# An antibody Fv against a bacterial glutaredoxin domain

The binder covers one helix of the target and the loop that follows it, and reaches two neighbouring loops at the edge of the site. This surface mixes basic and hydrophobic side chains with exposed backbone. The target is a bacterial glutaredoxin domain-containing protein, possibly just one domain of it, and the binder is an antibody Fv with a heavy and a light chain. All structures and binding changes here are computed from predicted interfaces, not measured.

Target sequence: MKEVIVYSKNLCGYCVQAKNWLKSKNIEFKEINIEEQLEAREFVISQGHRTMPQIYIEGQSIGGYQQLIQLNESAFN

Starting design: VH: QVQLVQSGGEVKKPGASVKVSCKASGYNFNKYIISWVRQAPGQGLEWMGWIIPKNLVTKYAQKVQGRVSMTIDTHTSTANMELRSLRSDDTAVYYCAKDDPSGKYYSPADDGNVWGQGTTVTVSS VL: DVVMTQSPLSLPVTLGQPASISCRSSQSLLDFEDDNLLSWFQQRPGQSPRRLIYKASNRASGVPDRFSGSGSGTDFTLKISRVEAEDVGVYYCMQSVFPPYTFGGGTKVEIK

Backbone model:
Amino acid sequence: MKEVIVYSKNLCGYCVQAKNWLKSKNIEFKEINIEEQLEAREFVISQGHRTMPQIYIEGQSIGGYQQLIQLNESAFN
Amino acid sequence: QVQLVQSGGEVKKPGASVKVSCKASGYNFNKYIISWVRQAPGQGLEWMGWIIPKNLVTKYAQKVQGRVSMTIDTHTSTANMELRSLRSDDTAVYYCAKDDPSGKYYSPADDGNVWGQGTTVTVSS
Amino acid sequence: DVVMTQSPLSLPVTLGQPASISCRSSQSLLDFEDDNLLSWFQQRPGQSPRRLIYKASNRASGVPDRFSGSGSGTDFTLKISRVEAEDVGVYYCMQSVFPPYTFGGGTKVEIK
């Protein structure tokens, strides 16, 4: 199973939806809240991201919620 | 003083490639994004992409995806943009510009005149 | 892609009079910190563009205080309180929330 990281923030509806979508597919993921970790905030800004969530699969950015839900399950194997 | 100095203008035939250079000085090159913007004769500004010198992350506009490469030479503080498979509608002035990736603070050195002087690329048969 | 719509496309003004330029985006330009990532650029004839306004309402260094920006979300305005001859040129808004970054079509300001 590929490593999945969800960068999130507090009070973020699409962050909740992204996590729920992953859970519904039985896909394990790590959540990093950018409001709790300054280094994570600096990382997402350094990658040119300005919105949340941001989803990474094996260290590669796939975008946010809308991009996530368009993936088939083979993207996670 | 912040300065971006671009390479000279070029005349190319369709199907060729062009490489435009942008030498930066007067600021911490790795701290800021370099954007590439073009302007066809008599037209508005069109964003082509950016590169982040610190980590070499790039984003390209869909219209040029697959034909463009943006690179960094950190030793010389130079950004390069290569556009391949040139067409007549690629005729434009090409600009490099630095930008603040955080959007939170601008240093005084980053304000105002942070664009290169432009490089005219003419594609004609 | 975020579509940026400017109006008017052409703006003839009398010296010393106010000018107002509208920019509307197809999506909210608020980032995850609730900043509006909307810039205004000026391009004088024959010159490179220069940034006048960042984050919708902040003047860039060296920009005269007759320039002001306002707006939030999807609707933004650039105002020039008293137009001077040096203000002739094309003005562009640009969003920087969603790559690819996109410009409005431009507003040509000229003295009538």
């Amino acid at each position: 199973m590929k490593e999945v990281i969800v960068y999130s923030k507090n009070l973020c509806g699409y962050c909740v939806q992204a996590k729920n979508w992953l859970k519904s597919k039985n896909i394990e993921f790590k959540e990093i809240n950018i409001e709790e970790q300054l280094e994570a905030r600096e990382f997402v800004i350094s990658q040119g991201h300005r919105t949340m969530p941001q989803i990474y699969i094996e260290g590669q950015s796939i975008g946010g919620y809308q991009q996530l839900i368009q993936l088939n399950e083979s993207a996670f194997n | 003083q912040v300065q971006l100095v671009q390479s000279g203008g070029e005349v190319k035939k369709p199907g060729a490639s062009v490489k435009v250079s942008c030498k930066a000085s007067g600021y911490n090159f790795n701290k800021y994004i370099i954007s590439w913007v073009r302007q066809a004769p008599g037209q508005g500004l069109e964003w082509m992409g950016w590169i982040i010198p610190k980590n070499l992350v790039t984003k390209y506009a869909q219209k040029v995806q697959g034909r463009v490469s943006m690179t960094i030479d950190t030793h010389t503080s130079t950004a390069n943009m290569e556009l391949r498979s040139l067409r007549s509608d690629d005729t434009a002035v090409y600009y490099c510009a630095k930008d603040d990736p955080s959007g939170k603070y601008y240093s005084p050195a980053d304000d105002g005149n942070v664009w290169g002087q432009g490089t005219t690329v003419t594609v004609s048969s | 892609d975020v579509v940026m719509t400017q109006s008017p496309l052409s703006l003839p003004v009398t010296l010393g009079q106010p000018a107002s330029i509208s920019c509307r985006s197809s999506q909210s330009l608020l980032d995850f910190e609730d900043d509006n990532l909307l810039s205004w650029f000026q391009q004088r004839p024959g010159q490179s563009p220069r940034r006048l306004i960042y984050k919708a309402s902040n003047r860039a260094s060296g920009v005269p205080d007759r320039f002001s920006g306002s707006g939030s979300g999807t609707d933004f305005t650039l105002k020039i309180s008293r137009v001077e001859a040096e203000d002739v040129g094309v003005y562009y808004c640009m969003q920087s929330v969603f790559p690819p970054y996109t410009f409005g079509g431009g507003t040509k300001v000229e003295i009538k």

Numbering runs sequentially along each chain and follows no antibody scheme. Binder residues are marked heavy or light. Each mutant is built on, and compared with, the best design up to that point, called the template.

At the start, heavy W50, I52 and N55 in CDR-H2 meet target G48, Q47 and S46, respectively. Light CDR-L1 lies across the helix and loop, and CDR-L3 reaches target T51.

## Light F98→Y

Light F98, in CDR-L3, rests against target T51. The sequence containing F98→Y is predicted to bind with about unchanged tightness, so the template stays.

The tyrosine ring sits against T51 as the phenylalanine does. Its added hydroxyl appears to bring neither a useful partner nor a penalty.

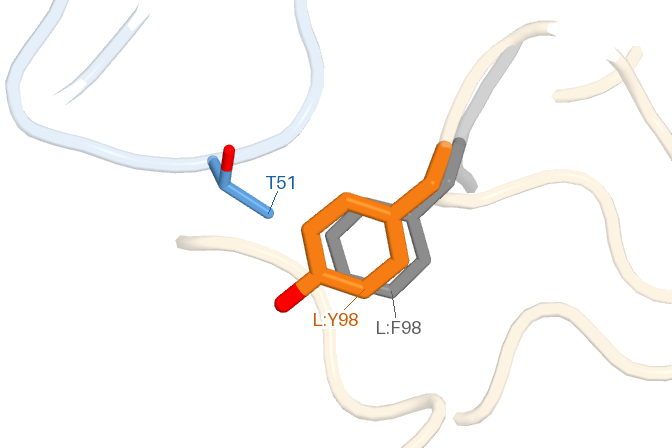
Light F98→Y beside target T51, with the old side chain in gray, the new one in orange and the target in blue. The close-ups each come from a single predicted structure, whose polar contacts are dashed; the text counts only contacts that most of the models share.

## Light F32→R

Light F32, in CDR-L1, nestles among target K9, I34, V44, I45, R50, T51 and M52, and its backbone hydrogen-bonds to that of R50. With F32→R, the modelled complex seems more loosely bound, and the substitution is dropped.

The binder takes a different pose. The arginine touches target R50 and hydrogen-bonds to its backbone, but the wider packing is gone and two positive charges now lie close together. The likely cost comes from putting a charged, flexible side chain where a ring suits the largely nonpolar surroundings.

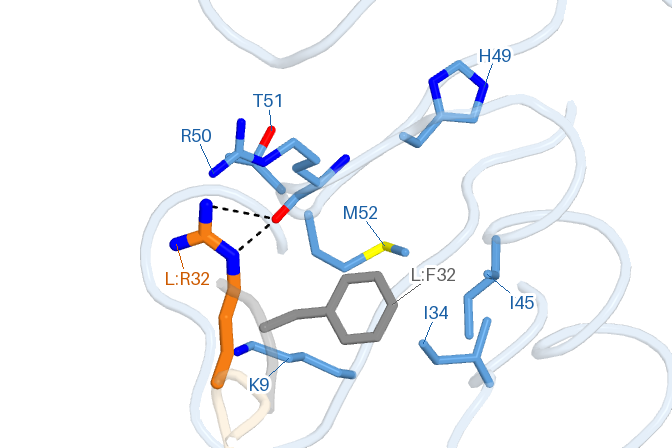
Light F32→R with target K9, I34, I45, H49, R50, T51 and M52.

## Light F98→I

This mutant replaces the ring that light F98 lays against target T51 with a branched aliphatic side chain. The predicted affinity conferred by F98→I roughly equals that of the template, which is retained.

Isoleucine only grazes T51. Since both tyrosine and isoleucine are tolerated, close ring packing here probably contributes little.

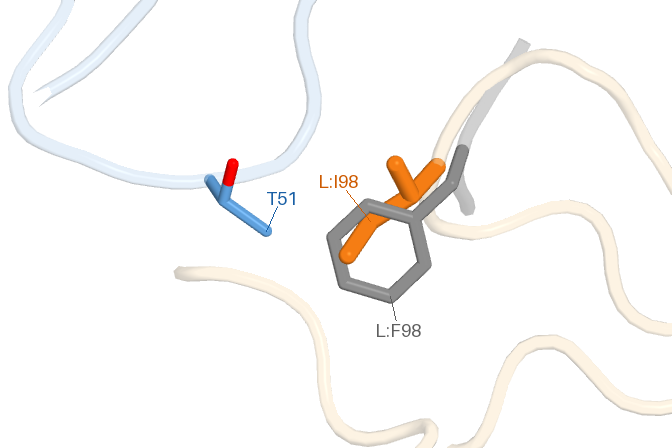
Light F98→I beside target T51.

## Light S96→R

Light S96, in CDR-L3, makes only faint contact with target R50. The sequence containing S96→R is predicted to bind more loosely and is set aside.

The arginine makes no more contact than the serine, the pose shifts, and heavy I52 loses its packing with target Q47. A long cationic side chain may be hard to accommodate near R50, although the contacts show no direct charge clash.

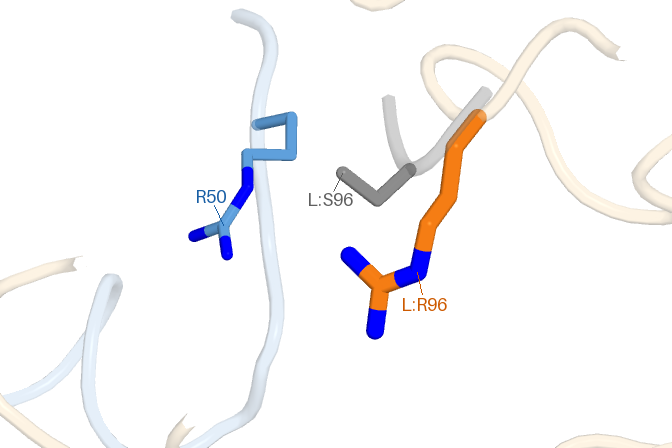
Light S96→R beside target R50.

## Heavy P101→Y

Heavy P101, in CDR-H3, brushes target R50. With P101→Y, the modelled complex seems about as tightly bound, and the template is unchanged.

The tyrosine lies against target G48. A glycine leaves room for a ring to approach the backbone, but this extra contact brings no evident net gain.

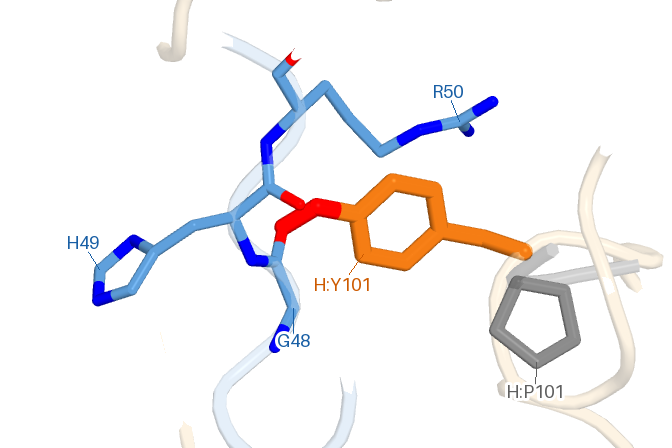
Heavy P101→Y with target G48, H49 and R50, the old binder laid onto the new pose.

## Heavy P101→G with light D31→Q, F32→R and P99→H

Heavy P101 brushes target R50, light D31 lies against it, and light F32 fills the patch around target I34 and M52. Light P99 has no consistent target contact. The predicted affinity conferred by these four substitutions falls far below that of the template, and none is kept.

The mutant cannot be placed reliably on the target, so there are no new contacts to interpret. F32→R is unfavorable alone and probably contributes. Replacing two prolines may also loosen the loops, but the effects cannot be separated.

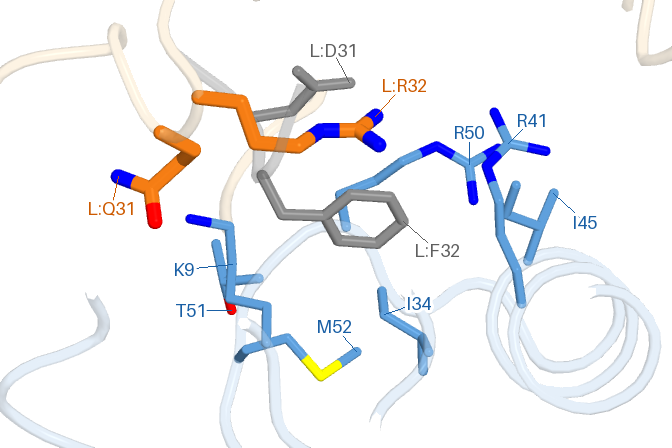
Light F32→R and D31→Q, laid onto the template's pose, with target K9, I34, R41, I45, R50, T51 and M52.

## Light S96→D

Here an acid replaces light S96, the serine at the fringe of target R50. The sequence containing S96→D is predicted to bind far more tightly and becomes the template.

Light D96 forms a salt bridge and a backbone hydrogen bond with R50. Heavy D100 also gains a backbone hydrogen bond to R50, while light D31 eases away from it. Charge complementarity is the likely explanation, since arginine at this position has the opposite effect. The short carboxylate may also hold R50 where both chains can engage it.

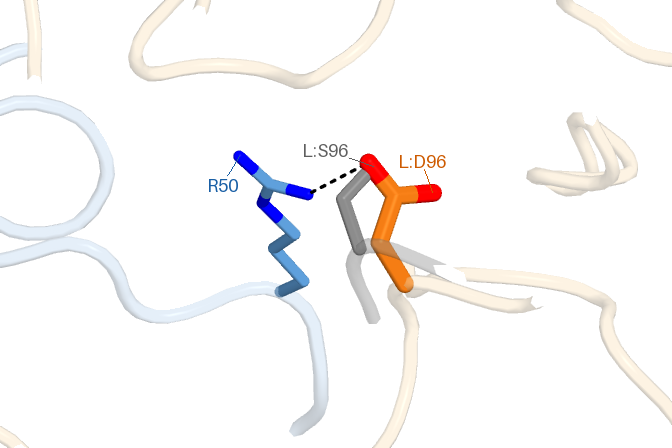
Light S96→D beside target R50.

## Light E33→F, D96→S, F98→H and Y101→W

In the template, light E33 forms a salt bridge with target R41, and light D96 forms one with target R50. Light F98 rests on target T51, and light Y101 skims target G48 and R50. With these four substitutions, the modelled complex seems far more loosely bound, and the template stands.

Light F33 lies against target R41 and I45, but both salt bridges are gone, as is the hydrogen bond from heavy D100. Light S96 and H98 make only marginal contact, and light W101 makes none consistently. Added packing by light D31 on target R50 and light F32 on target H49 does not compensate. Undoing S96→D could account for much of the loss, so the other substitutions cannot be judged individually.

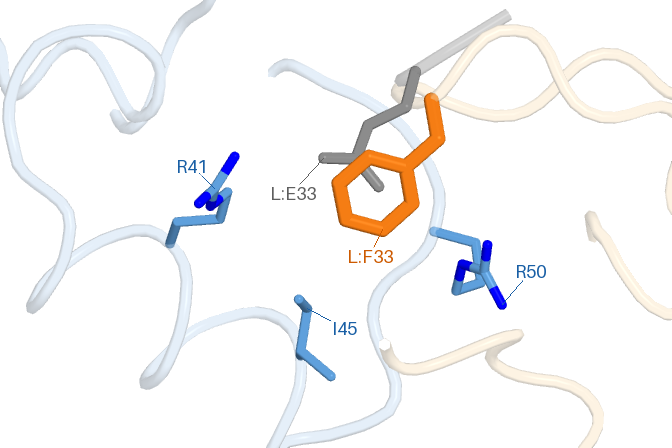
Light E33→F with target R41, I45 and R50.

## Heavy P101→L and S102→Y with light D31→S and E33→D

Heavy P101 now makes a backbone hydrogen bond to target R50, and heavy S102 lightly touches target I45 and R50. Light D31 grazes R50, while light E33 pairs with target R41. The predicted affinity conferred by this set exceeds that of the template, and all four substitutions are carried forward.

Heavy Y102 lies against R50, and heavy L101 sits loosely by target I45 and G48. Light D33 preserves the salt bridge, and light S31 remains peripheral. Heavy K104 gains packing with I45, while light F32 loses its packing with target V44 and I45. A ring against the arginine is a plausible source of the gain, but no mutant isolates it.

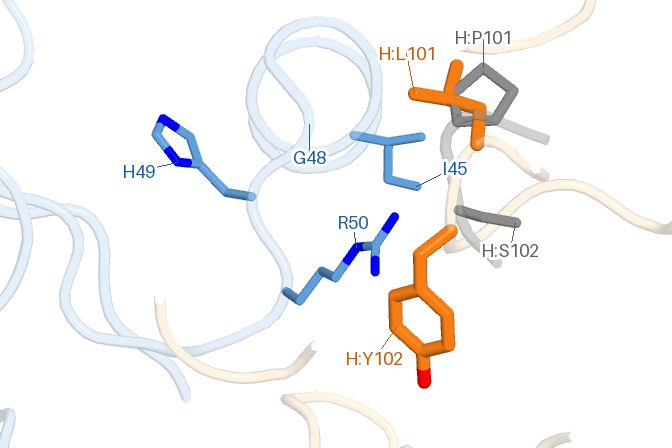
Heavy P101→L and S102→Y with target I45, G48, H49 and R50.

## Light D96→Q

Light D96 holds target R50 through a salt bridge, a backbone hydrogen bond and packing. The sequence containing D96→Q is predicted to bind more loosely, so the aspartate stays.

Glutamine hardly reaches R50, and the hydrogen bonds from heavy D100 to R50 and from heavy N55 to target S46 disappear. Heavy I52 moves from target Q47 to S46, and light F32 regains target V44 and I45. Together with the serine and arginine results, this suggests that polarity alone is insufficient and the negative charge matters.

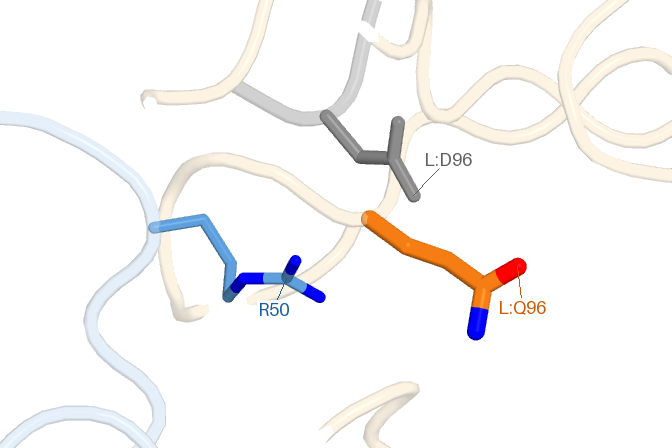
Light D96→Q beside target R50.

## Heavy I33→Y with light S31→E, D33→W and F98→L

Heavy I33, in CDR-H1, and light S31 both graze target R50. Light D33 pairs with target R41, and light F98 rests on target T51. With these substitutions, the modelled complex seems far more loosely bound, and the set is discarded.

No dependable pose emerges. Tryptophan cannot form the salt bridge with R41, and the larger side chains may crowd the site, but neither explanation is tested separately.

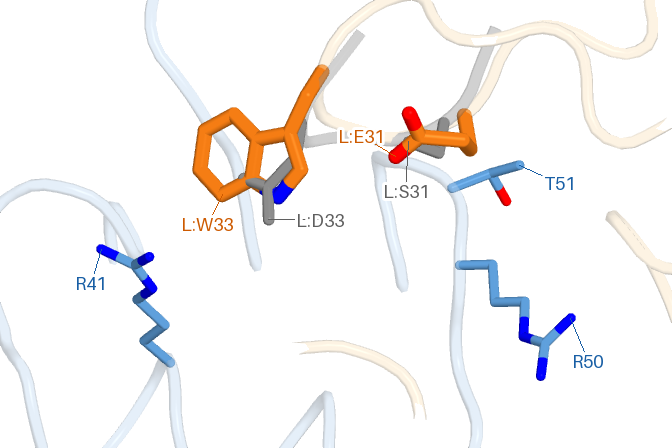
Light D33→W and S31→E with target R41, R50 and T51.

## Heavy Y105→K

Heavy Y105 lies in CDR-H3 without any lasting target contact. The predicted affinity conferred by Y105→K about matches that of the template, so the tyrosine is kept.

The lysine also stays clear of the target, which probably explains why such a large change in chemistry matters so little.

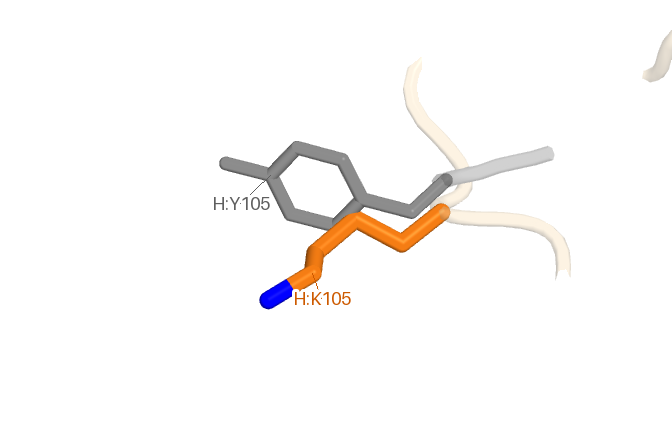
Heavy Y105→K, with no target residue near enough to be drawn.

## Light L30→Y, F32→D, V97→L and Y101→W

Light L30 skims target T51, light V97 rests against it, and light Y101 lies against target R50. Light F32 contacts target K9, I34 and the loop from H49 to M52. The sequence containing these four substitutions is predicted to bind far more loosely and is not taken forward.

Its position on the target is too uncertain to assign contacts. Losing the F32 ring is a likely contributor, because a small, charged aspartate would cover this patch poorly despite the basic residues nearby. The three enlarged side chains may add to the loss.

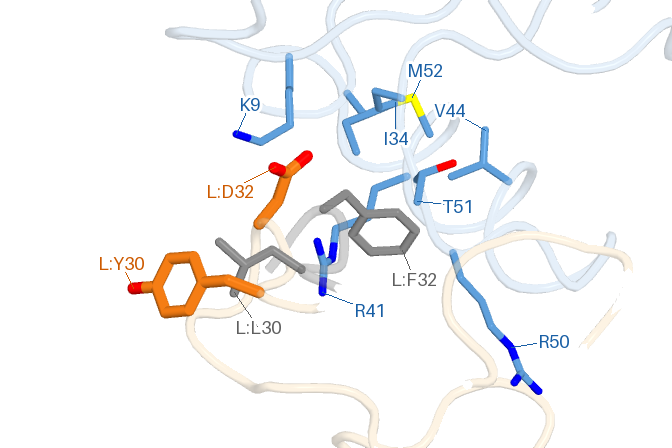
Light F32→D and L30→Y, laid onto the template's pose, with target K9, I34, R41, V44, R50, T51 and M52.

## Heavy N55→S and L101→I with light S31→R and D96→L

Heavy N55 hydrogen-bonds to the backbone of target S46, and heavy L101 brushes target I45 and G48. Light S31 is at the edge of target R50, which light D96 holds in a salt bridge. With this combination, the modelled complex seems far more loosely bound, and the template remains.

The binder adopts another pose, with heavy S55 just reaching target E39, heavy I101 against target L38, and light L96 grazing target R41. Light R31 presses against R50, bringing like charges together. Removing an acid and adding a base around R50 probably disfavors the original pose, though the heavy substitutions may share the cost.

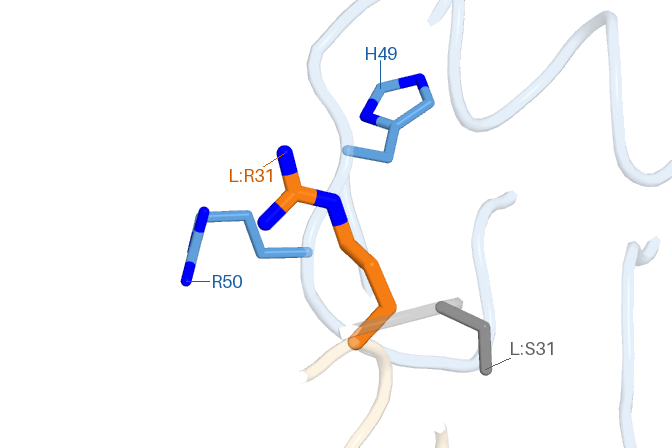
Light S31→R with target H49 and R50, the old binder laid onto the new pose.

## Light N36→I

Light N36, in CDR-L1, has no persistent contact with the target. The predicted affinity conferred by N36→I exceeds that of the template, and this mutant takes its place.

The isoleucine has no persistent contact either, but light Y101 gains a hydrogen bond to target R50. The effect is presumably indirect, perhaps through altered loop packing, and the contacts do not show how it arises.

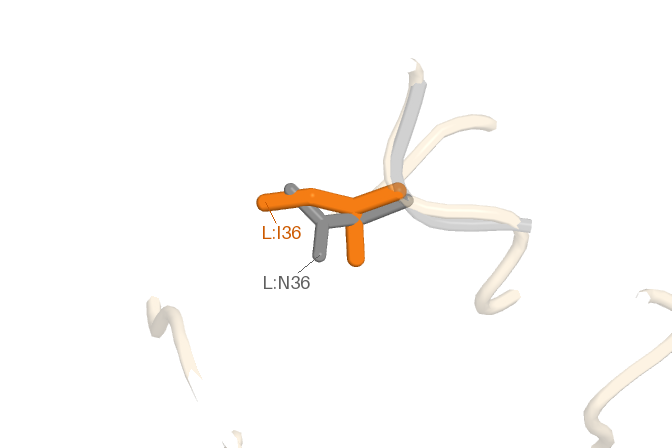
Light N36→I, with no target residue near enough to be drawn.

## Heavy L101→F and G103→D with light V97→R and Y101→M

Heavy L101 now lies against target I45, and heavy G103 skims target R41 and I45. Light V97 grazes target R50 and T51, while light Y101 touches and hydrogen-bonds to R50. The sequence containing these substitutions is predicted to bind far more loosely, and none is adopted.

The mutant has no reliable placement. Methionine lacks the tyrosine hydroxyl, arginine adds positive charge near R50, and replacing glycine may strain CDR-H3. Any of these could contribute.

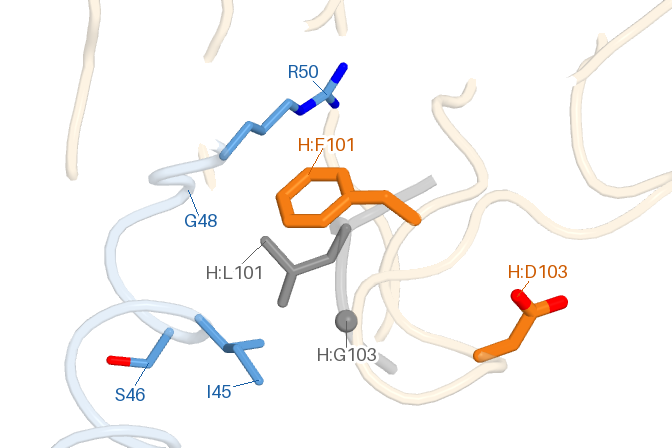
Heavy L101→F and G103→D, laid onto the template's pose, with target I45, S46, G48 and R50.

## The final design

The best design carries heavy P101→L and S102→Y with light D31→S, E33→D, N36→I and S96→D. It is predicted to bind far more tightly than the starting design, and its interface is modelled with confidence.

Final design: VH: QVQLVQSGGEVKKPGASVKVSCKASGYNFNKYIISWVRQAPGQGLEWMGWIIPKNLVTKYAQKVQGRVSMTIDTHTSTANMELRSLRSDDTAVYYCAKDDLYGKYYSPADDGNVWGQGTTVTVSS VL: DVVMTQSPLSLPVTLGQPASISCRSSQSLLSFDDDILLSWFQQRPGQSPRRLIYKASNRASGVPDRFSGSGSGTDFTLKISRVEAEDVGVYYCMQDVFPPYTFGGGTKVEIK

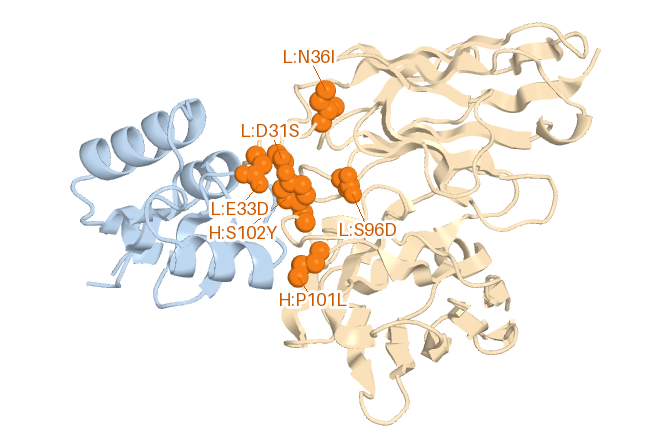
The whole final complex, with the target in pale blue, the binder in pale orange and side chains that differ from the start as orange spheres.

## What this target wants from a binder

The predictions favor an interface built around target R50. The clearest preference is for aspartate at light 96, which outperforms serine and glutamine, while arginine does worse than serine. In the final model, light L37, light Y101 and heavy Y102 surround R50, and light Y101 and heavy D100 hydrogen-bond to it.

They also favor keeping the phenylalanine at light 32, which covers target K9, I34 and the H49 to M52 loop. Every template has an acid at light 33 facing target R41, and heavy W50, I52 and N55 meet target G48, Q47 and S46 in both the starting and final designs. Heavy L101 and K104 supply packing against target I45. None of these supporting residues is tested alone.

Light 98 tolerates tyrosine or isoleucine, and heavy 105 tolerates lysine. Isoleucine is favored over asparagine at light 36, so positions outside the contact surface deserve attention too. The predictions argue against adding positive charge near target R50, putting a charged residue at light 32, or giving up the aspartate at light 96.